A nanobody against a CBS domain-containing protein from Actinomycetes

A leucine on a loop of the target, an Actinomycetes CBS domain-containing protein, sits with neighbouring valines in a hydrophobic patch bordered by acidic residues. The binder is a nanobody that approaches this site with all three CDR loops. All structures here are predicted, and changes in binding are a model's assessment of them, not measurements.

Target: MVADPKTLPSHASVTAARDAFADEHVHLLLLVEGRELVGTLTRDDLAGEHPPQMSALDLATLEGRVIAPDVPLDEAGARMRDTGRRRLAVVDGEGRLLGLLCLKRHGRGFCTAEDLASRRSSQA

Starting nanobody: QVQLQESGGGLVQPGGSLTLSCAASGYGFEFLNMGWFRQAPGKENEGVAAISYNGRRTTYADSVKGRFTISRDNAKDTVYLRMNSLKPEDTAIYYCASIRQVYTLDSLVDYWGQGTQVTVSS

Backbone model:
């Protein structure tokens, strides 16, 4: 689990979210209010024409992109492979963002913070 | 996928109370933001109330503030709308929905319920 994932504030605009996705290594953008996760975004969520000042939260969703910290890693990995999702936000019972669970590109194990840093140019 | 089913609608006199329930079936309810919407005859659909997945944030339409209360029970996969001091203008089909955000009542909707009729008439 990556303990310090990329976040934006809950009031971020569509433009700010698109700017964050200019980094090709960002695949799941986390919208927070304080420590609370309030939304997630992928590049596909931002597809199409939207007013640039529109709130990115209006296009965000939590559905299928969040997991509790007490789910065993083997089970988490199986769910991610079955759904084709390589990133899940890890959120406790009070909604606090604890980190990002990332499945390695080959499906064998989970990313570390060092893995994400070292492959920022290759993991679009 | 999540499926949503409302219940608890009916006929009630002005000033009366009614509680709507929305039962979710499927997977992942504990991470869904939820809302109630209504559509009166000849009117546009409008947001009534919203609640965050963890229950910590709620939003209400000005027309229902102080009279309606949204709540949820994640152990039962259910969201509620308690409606007090009902008025004839509250007459509508009420829908529960899973929504993208709870800060405004015009959120995009991922899943709609089937709807339940509430009629406030003497």
């Amino acid at each position: 689990m990556v303990a310090d994932p990329k976040t934006l504030p809950s009031h971020a605009s569509v433009t700010a979210a698109r700017d964050a996705f200019a980094d090709e290594h960002v695949h799941l953008l986390l919208l927070v209010e304080g420590r609370e996760l309030v939304g997630t975004l992928t590049r596909d969520d931002l597809a199409g024409e939207h007013p640039p000042q529109m709130s990115a939260l209006d296009l965000a969703t939590l559905e299928g992109r969040v997991i509790a910290p007490d789910v065993p890693l083997d089970e988490a990995g199986a769910r991610m492979r079955d759904t084709g999702r390589r990133r899940l936000a890890v959120v406790d019972g009070e909604g606090r963002l604890l980190g990002l669970l990332c499945l390695k590109r080959h499906g064998r194990g989970f990313c570390t913070a060092e893995d994400l840093a070292s492959r920022r140019s290759s993991q679009a | 996928q999540v499926q949503l089913q409302e219940s608890g609608g009916g006929l009630v006199q002005p000033g009366g109370s009614l509680t709507l329930s929305c039962a979710a079936s499927g997977y992942g309810f504990e991470f869904l933001n939820m809302g109630w919407f209504r559509q009166a005859p000849g009117k546009e659909n409008e947001g009534v109330a919203a609640i965050s997945y963890n229950g910590r944030r709620t939003t209400y339409a000005d027309s229902v503030k102080g009279r309606f209360t949204i709540s949820r029970d994640n152990a039962k996969d259910t969201v509620y709308l308690r409606m007090n001091s009902l008025k004839p203008e509250d007459t509508a089909i009420y829908y529960c929905a899973s929504i993208r955000q709870v800060y405004t009542l015009d959120s995009l909707v991922d899943y709609w319920g089937q709807g339940t009729q509430v009629t406030v008439s003497s």

Numbering is sequential along each chain, not by an antibody scheme. Replacements are always in the binder, and each trial is compared with the baseline, the best design so far.

Trial 1 is Leu32Arg + Asn54Phe + Arg56Phe + Arg100Phe. In CDR1, Leu32 rests on target Glu63. In CDR2, Asn54 hydrogen-bonds to target Glu36 and the Glu94 backbone, and Arg56 grazes both residues. In CDR3, Arg100 bonds to the target's Leu59 backbone and touches Ala60. The design ranks far lower, with no reliable placement on the target. Trading polar groups for rings beside an acidic surface may be the cause.

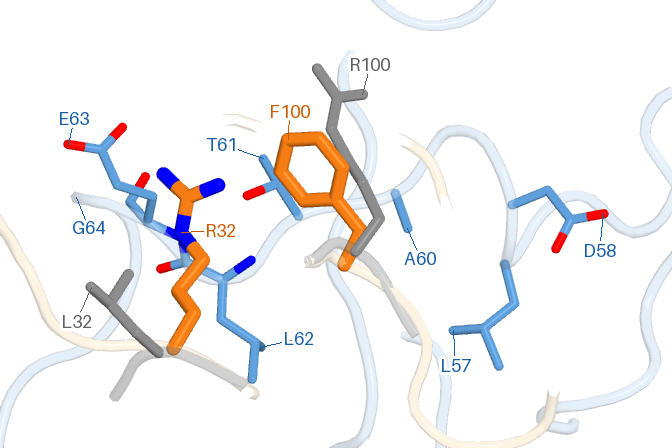
Arg100Phe and Leu32Arg overlaid on the baseline pose near target Asp58, Ala60 and Glu63, with old side chains gray, new ones orange and target residues blue. In every panel, a dashed line is a polar contact in that particular model; the description keeps to bonds found in a majority of the models.

Trial 2 is Phe31Gly + Arg56Lys + Arg100Ala + Tyr103Trp. Phe31 of CDR1 covers target Val66 and Ile67, Tyr103 of CDR3 bonds to target Glu33 and leans on Leu57, and both arginines sit as before. The modelled interface deteriorates sharply, and the pose becomes uncertain. Glycine and alanine plausibly strip away too much contact surface.

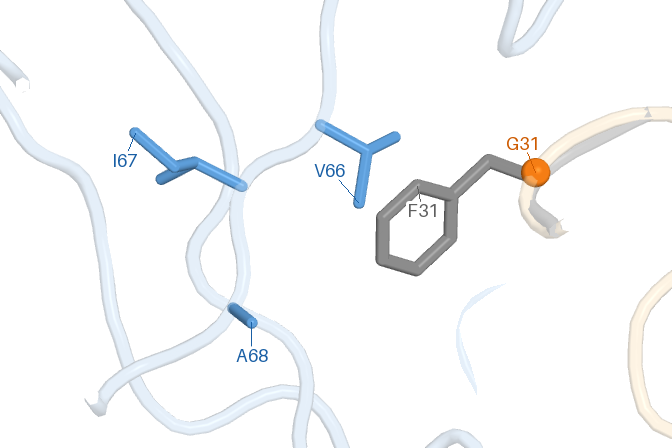
Phe31Gly overlaid on the baseline pose near target Val66 and Ile67.

Trial 3 is Tyr53Ile + Arg100Tyr + Asp110Glu. Tyr53 of CDR2 lies against target Leu62 and Val91 and bonds to the Leu37 and Gly95 backbones. Arg100 holds the target's Leu59 backbone, and Asp110 of CDR3 brushes target Thr61. The modelled interaction gets much weaker, again without a dependable pose. Isoleucine cannot make the tyrosine's bonds, though losing Arg100, as in both earlier trials, may also matter.

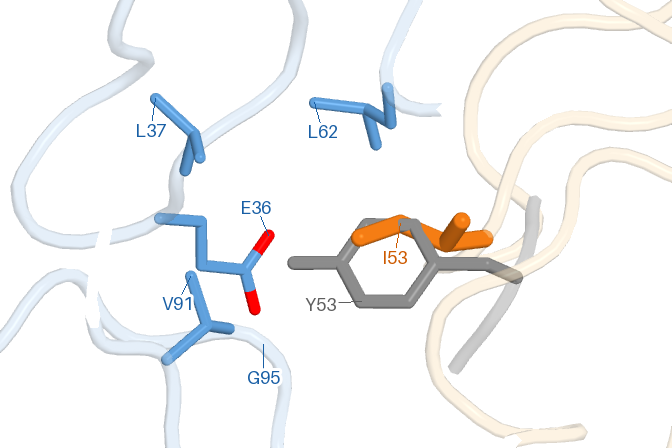
Tyr53Ile with target Leu37, Leu62, Val91 and Gly95.

Trial 4 is Phe31Tyr + Asn54Lys + Tyr103Phe, replacing the ring on target Val66, the amide bonded to target Glu36 and the ring bonded to target Glu33. The modelled interface improves, and this becomes the baseline. Tyr31 stays on Val66, Lys54 lies along target Gly93 and Glu94, and Phe103 fits among target Ser10, Glu33, Val38 and Leu57. Broader packing may outweigh the lost hydrogen bonds, but no replacement can be credited individually.

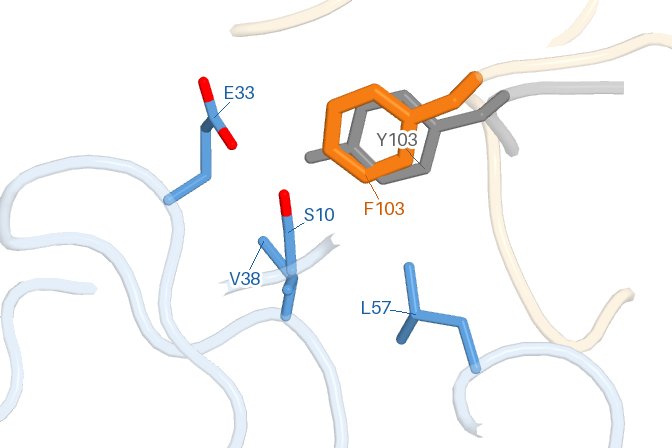
Tyr103Phe with target Ser10, Glu33, Val38 and Leu57.

Trial 5 is Tyr53Trp alone. The tyrosine touches target Leu62 and bonds to the Leu37 and Gly95 backbones. This variant ranks far lower. Tryptophan reaches target Leu62, Val66 and Val91 but makes neither bond, which suggests that extra hydrophobic contact does not make up for them.

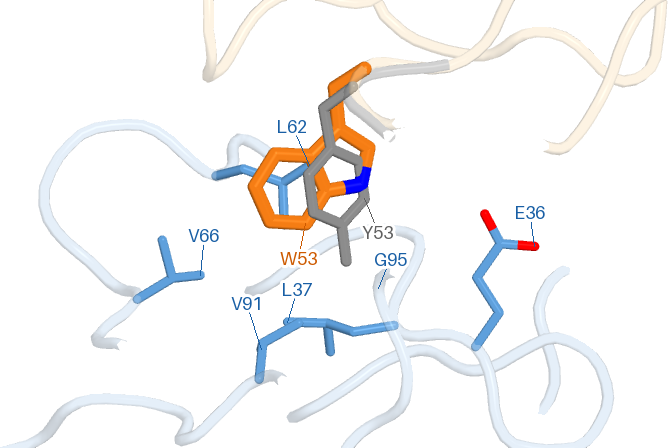
Tyr53Trp with target Leu37, Leu62, Val66 and Val91.

Trial 6 is Tyr53Trp + Arg56Gly + Gln101Asn + Thr104Ser. Tyr53 sits as before, and Arg56 bonds to the target's Glu94 backbone, close to the like charge of target Arg96. In CDR3, Gln101 touches target Leu57, while Thr104 has no lasting contact. The modelled interaction gets stronger, and all four are carried forward. Trp53 now bonds to the Leu37 backbone while covering the hydrophobic patch, and Asn101 bonds to target Asp58. Glycine removes the repulsion and may let CDR2 seat the larger ring, whose value evidently depends on its companions.

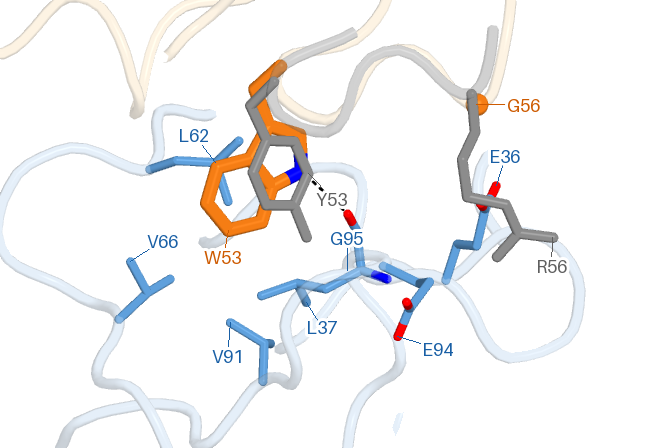
Tyr53Trp and Arg56Gly with target Leu37, Leu62, Val66 and Glu94.

Trial 7 is Phe103Arg, replacing the ring among target Ser10, Glu33, Val38 and Leu57. The modelled interface deteriorates badly. Arginine bonds to Ser10 and forms a salt bridge with Glu33, but leaves Val38, and binder Arg57 of CDR2 loses its links to target Glu36 and the Glu33 backbone. The new charge pair apparently cannot repay those losses.

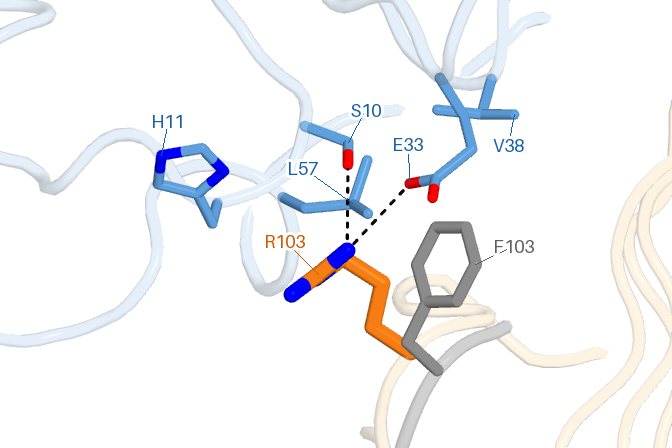
Phe103Arg with target Ser10, His11, Glu33, Val38 and Leu57.

Trial 8 is Tyr31Arg + Lys54Leu + Gly56Leu + Phe103Trp. Tyr31 touches target Leu62, Glu63 and Val66, Lys54 follows the target's Gly93 to Gly95 loop, Gly56 skims target Glu36, and Phe103 occupies its niche. The design ranks far lower. Arg31 keeps only Val66, both leucines make marginal contact, and Trp103 finds no new partners. Thinner packing at 31 and 54 is a likely contributor.

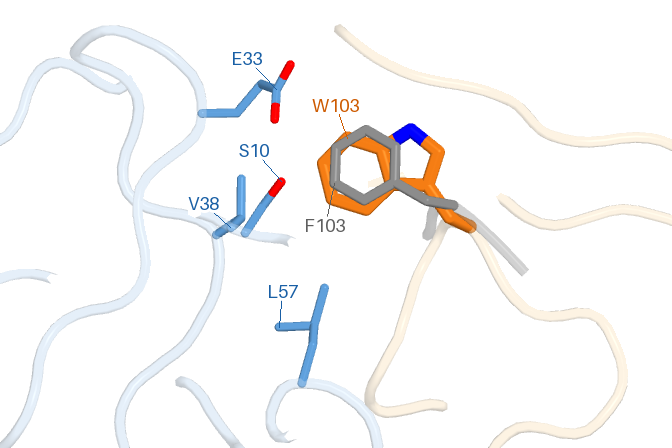
Phe103Trp with target Ser10, Glu33, Val38 and Leu57.

Trial 9 is Tyr27Gly + Gly28Leu + Phe103Tyr + Leu108Gly. Tyr27 and Gly28 of CDR1 graze target Glu63, Leu108 of CDR3 grazes target Asp58, and Phe103 is in the same niche. The modelled interaction gets weaker. Leu28 gains contact with Glu63, but Tyr103 loses target Val38. The hydroxyl may shift the ring, or the new glycines may loosen their loops.

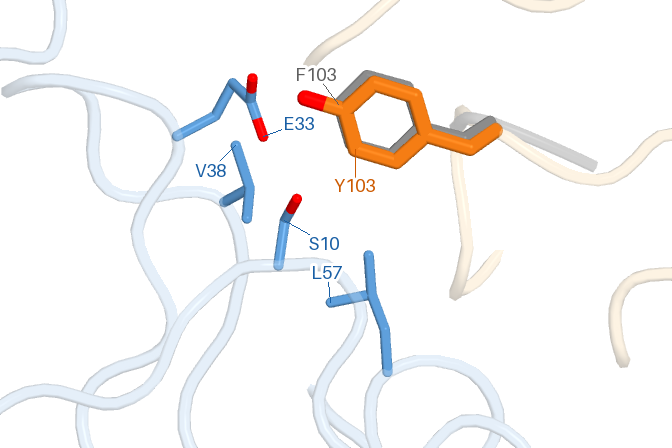
Phe103Tyr with target Ser10, Glu33, Val38 and Leu57.

Trial 10 is Asn33Gln, at a CDR1 residue that only just reaches target Val38 and Leu62. It ranks higher and becomes the baseline. Glutamine hydrogen-bonds to the Val38 backbone, probably because its extra methylene brings the amide within range.

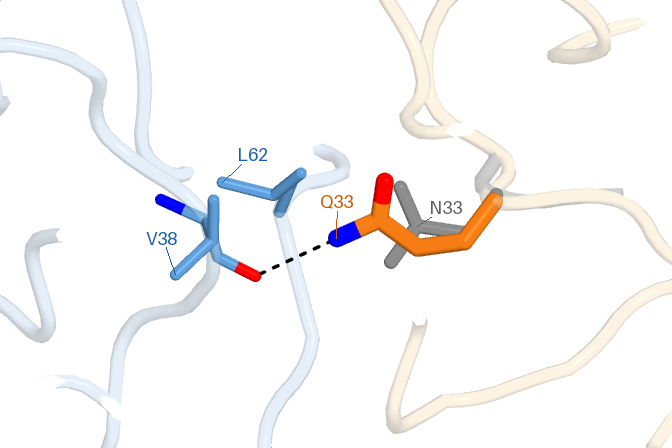
Asn33Gln with target Val38 and Leu62.

Trial 11 is Trp53Phe + Lys54Ser + Arg57Ser + Phe103Leu. Trp53 covers the hydrophobic patch and bonds to target Leu37, Lys54 lies along target Glu94, Arg57 holds target Glu33 and Glu36, and Phe103 contacts target Val38 and its neighbours. The modelled interface deteriorates. Both serines bond to Glu36, but the salt bridge and the Leu37 bond disappear, and Leu103 misses target Ser10 and Val38. The smaller side chains seem to give up more than they gain.

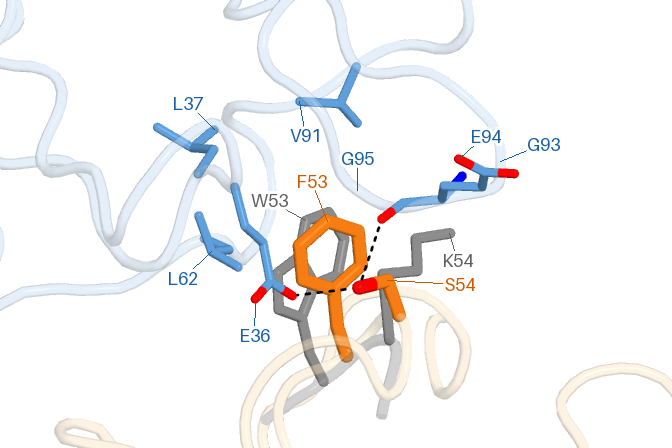
Trp53Phe and Lys54Ser with target Glu36, Leu37, Leu62 and Glu94.

Trial 12 is Tyr31Phe + Asn101Phe + Phe103Asp. Tyr31 rests on target Glu63 and Val66, Asn101 bonds to target Ser55 and Asp58, and Phe103 lies against target Glu33 and Leu57. The design ranks far lower and has no trustworthy pose. Aspartate near Glu33 is likely repelled, and Phe101 cannot make the amide's bonds.

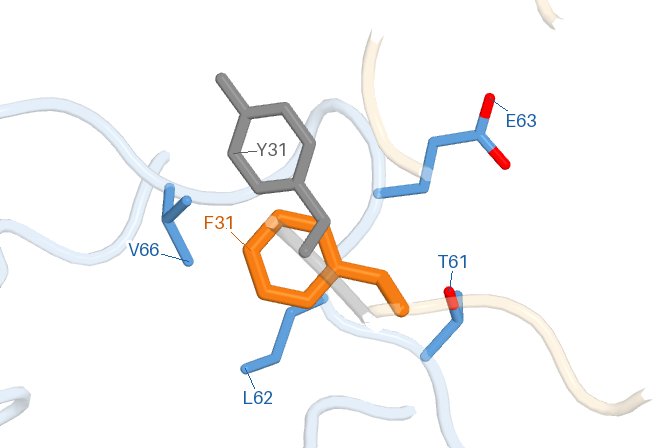
Tyr31Phe with target Leu62, Glu63 and Val66.

Trial 13 is Tyr31Trp, enlarging the ring on target Glu63 and Val66. The modelled interaction gets weaker. Tryptophan keeps both neighbours and adds target Leu62, so the contacts do not explain the drop.

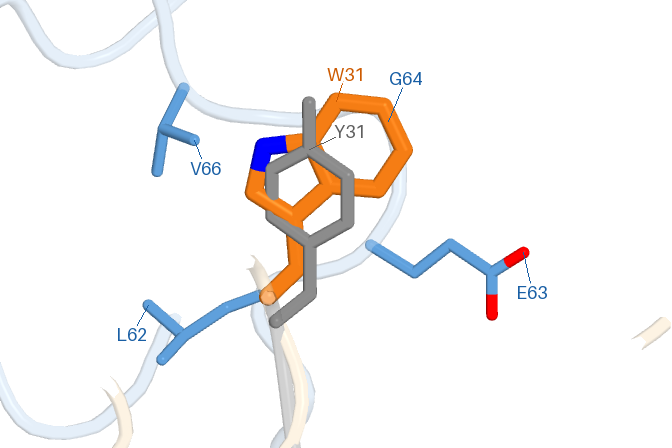
Tyr31Trp with target Leu62, Glu63 and Val66.

Trial 14 is Tyr31Ser + Lys54Asn + Arg57Lys. Tyr31 sits as before, Lys54 follows the target's Gly93 to Gly95 loop, and Arg57 pairs with target Glu36 and bonds to the Glu33 backbone. The modelled interface deteriorates greatly. Asn54 bonds to the target's Glu94 backbone, while Lys57 keeps the salt bridge but not the backbone bond. Ser31 touches only target Leu62, and binder Trp53 also leaves Val66, so uncovering that valine may be costly.

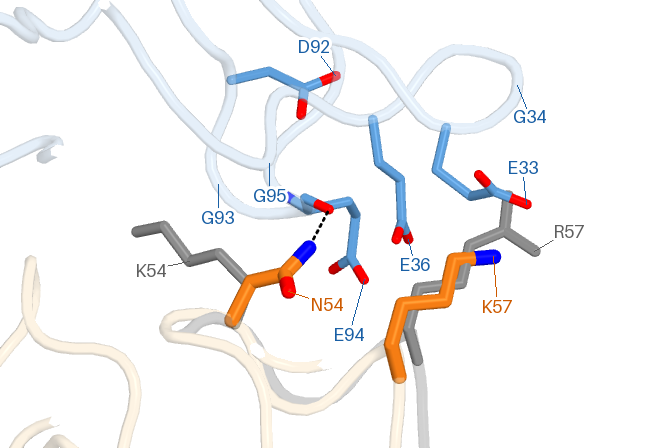
Lys54Asn and Arg57Lys with target Glu33, Glu36 and Glu94.

Trial 15 is Tyr31Gln + Arg100Thr + Phe103Asp + Ser107Ala. Both rings sit as in trial 12, Arg100 lies on target Asp58 and Thr61 and bonds to the Leu59 backbone, and Ser107 of CDR3 has no steady partner. The modelled interaction gets much weaker, with no credible placement. Removing two rings and making the binder more negative probably suits this acidic site poorly.

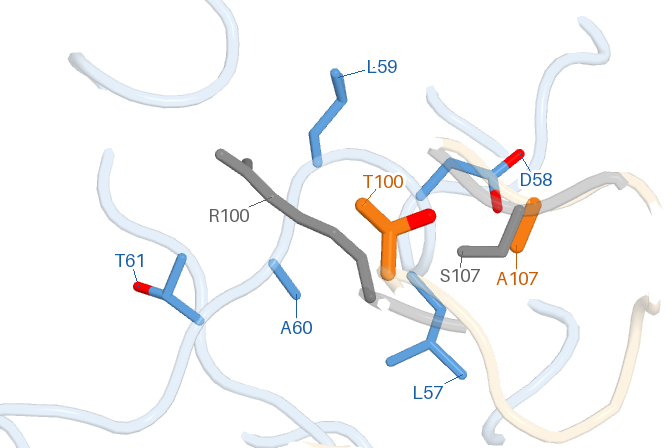
Arg100Thr and Ser107Ala overlaid on the baseline pose near target Asp58, Leu59 and Thr61.

Trial 16 is Trp53Phe alone. The tryptophan bonds to the target's Leu37 backbone and covers Leu62, Val66 and Val91. The variant ranks lower. Phenylalanine exchanges Val66 for target Gly95 and has no donor for Leu37, supporting the inference that this position needs both a ring and a backbone bond.

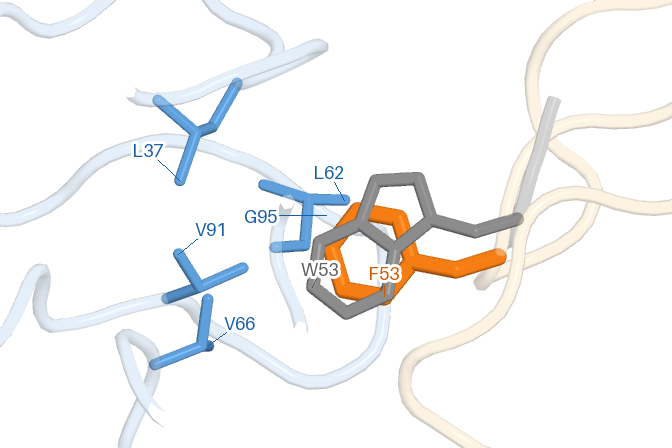
Trp53Phe with target Leu37, Leu62, Val66, Val91 and Gly95.

The best design is that of trial 10, which ranks far higher than the start and has a confidently predicted interface. It carries Phe31Tyr + Asn33Gln + Tyr53Trp + Asn54Lys + Arg56Gly + Gln101Asn + Tyr103Phe + Thr104Ser.

Final nanobody: QVQLQESGGGLVQPGGSLTLSCAASGYGFEYLQMGWFRQAPGKENEGVAAISWKGGRTTYADSVKGRFTISRDNAKDTVYLRMNSLKPEDTAIYYCASIRNVFSLDSLVDYWGQGTQVTVSS

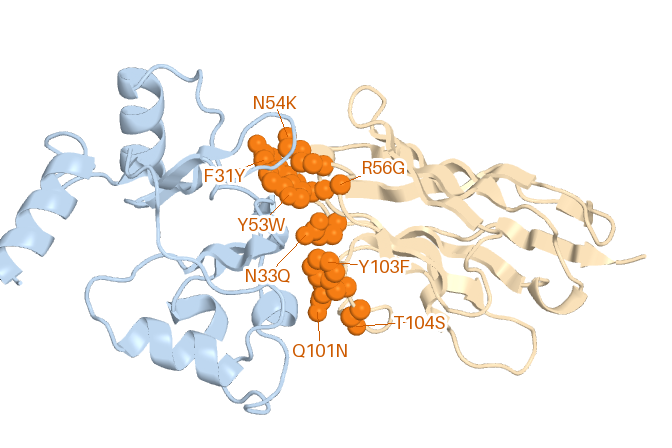
The final complex, with the target pale blue, the binder pale orange and side chains that differ from the start as orange spheres.

The predictions favor aromatic binder residues at three positions: tyrosine at 31 on target Glu63 and Val66, tryptophan at 53 over target Leu62, Val66 and Val91, and phenylalanine at 103 against target Val38 and Leu57. The tryptophan is favored only with the other trial 6 replacements, where it also bonds to the target's Leu37 backbone.

Around these rings, the predictions favor polar side chains of suitable reach. Binder Gln33 bonds to the target's Val38 backbone, Arg57 to Glu36 and the Glu33 backbone, Arg100 to the Leu59 backbone, and Asn101 to Ser55 and Asp58, while Lys54 lies along Glu94. Of these, only Gln33 is tested alone.

Single replacements argue against arginine at 103, tryptophan at 31 and phenylalanine at 53. Combined trials argue, less directly, against losing Arg100, dropping the ring at 31 or placing an acid at 103.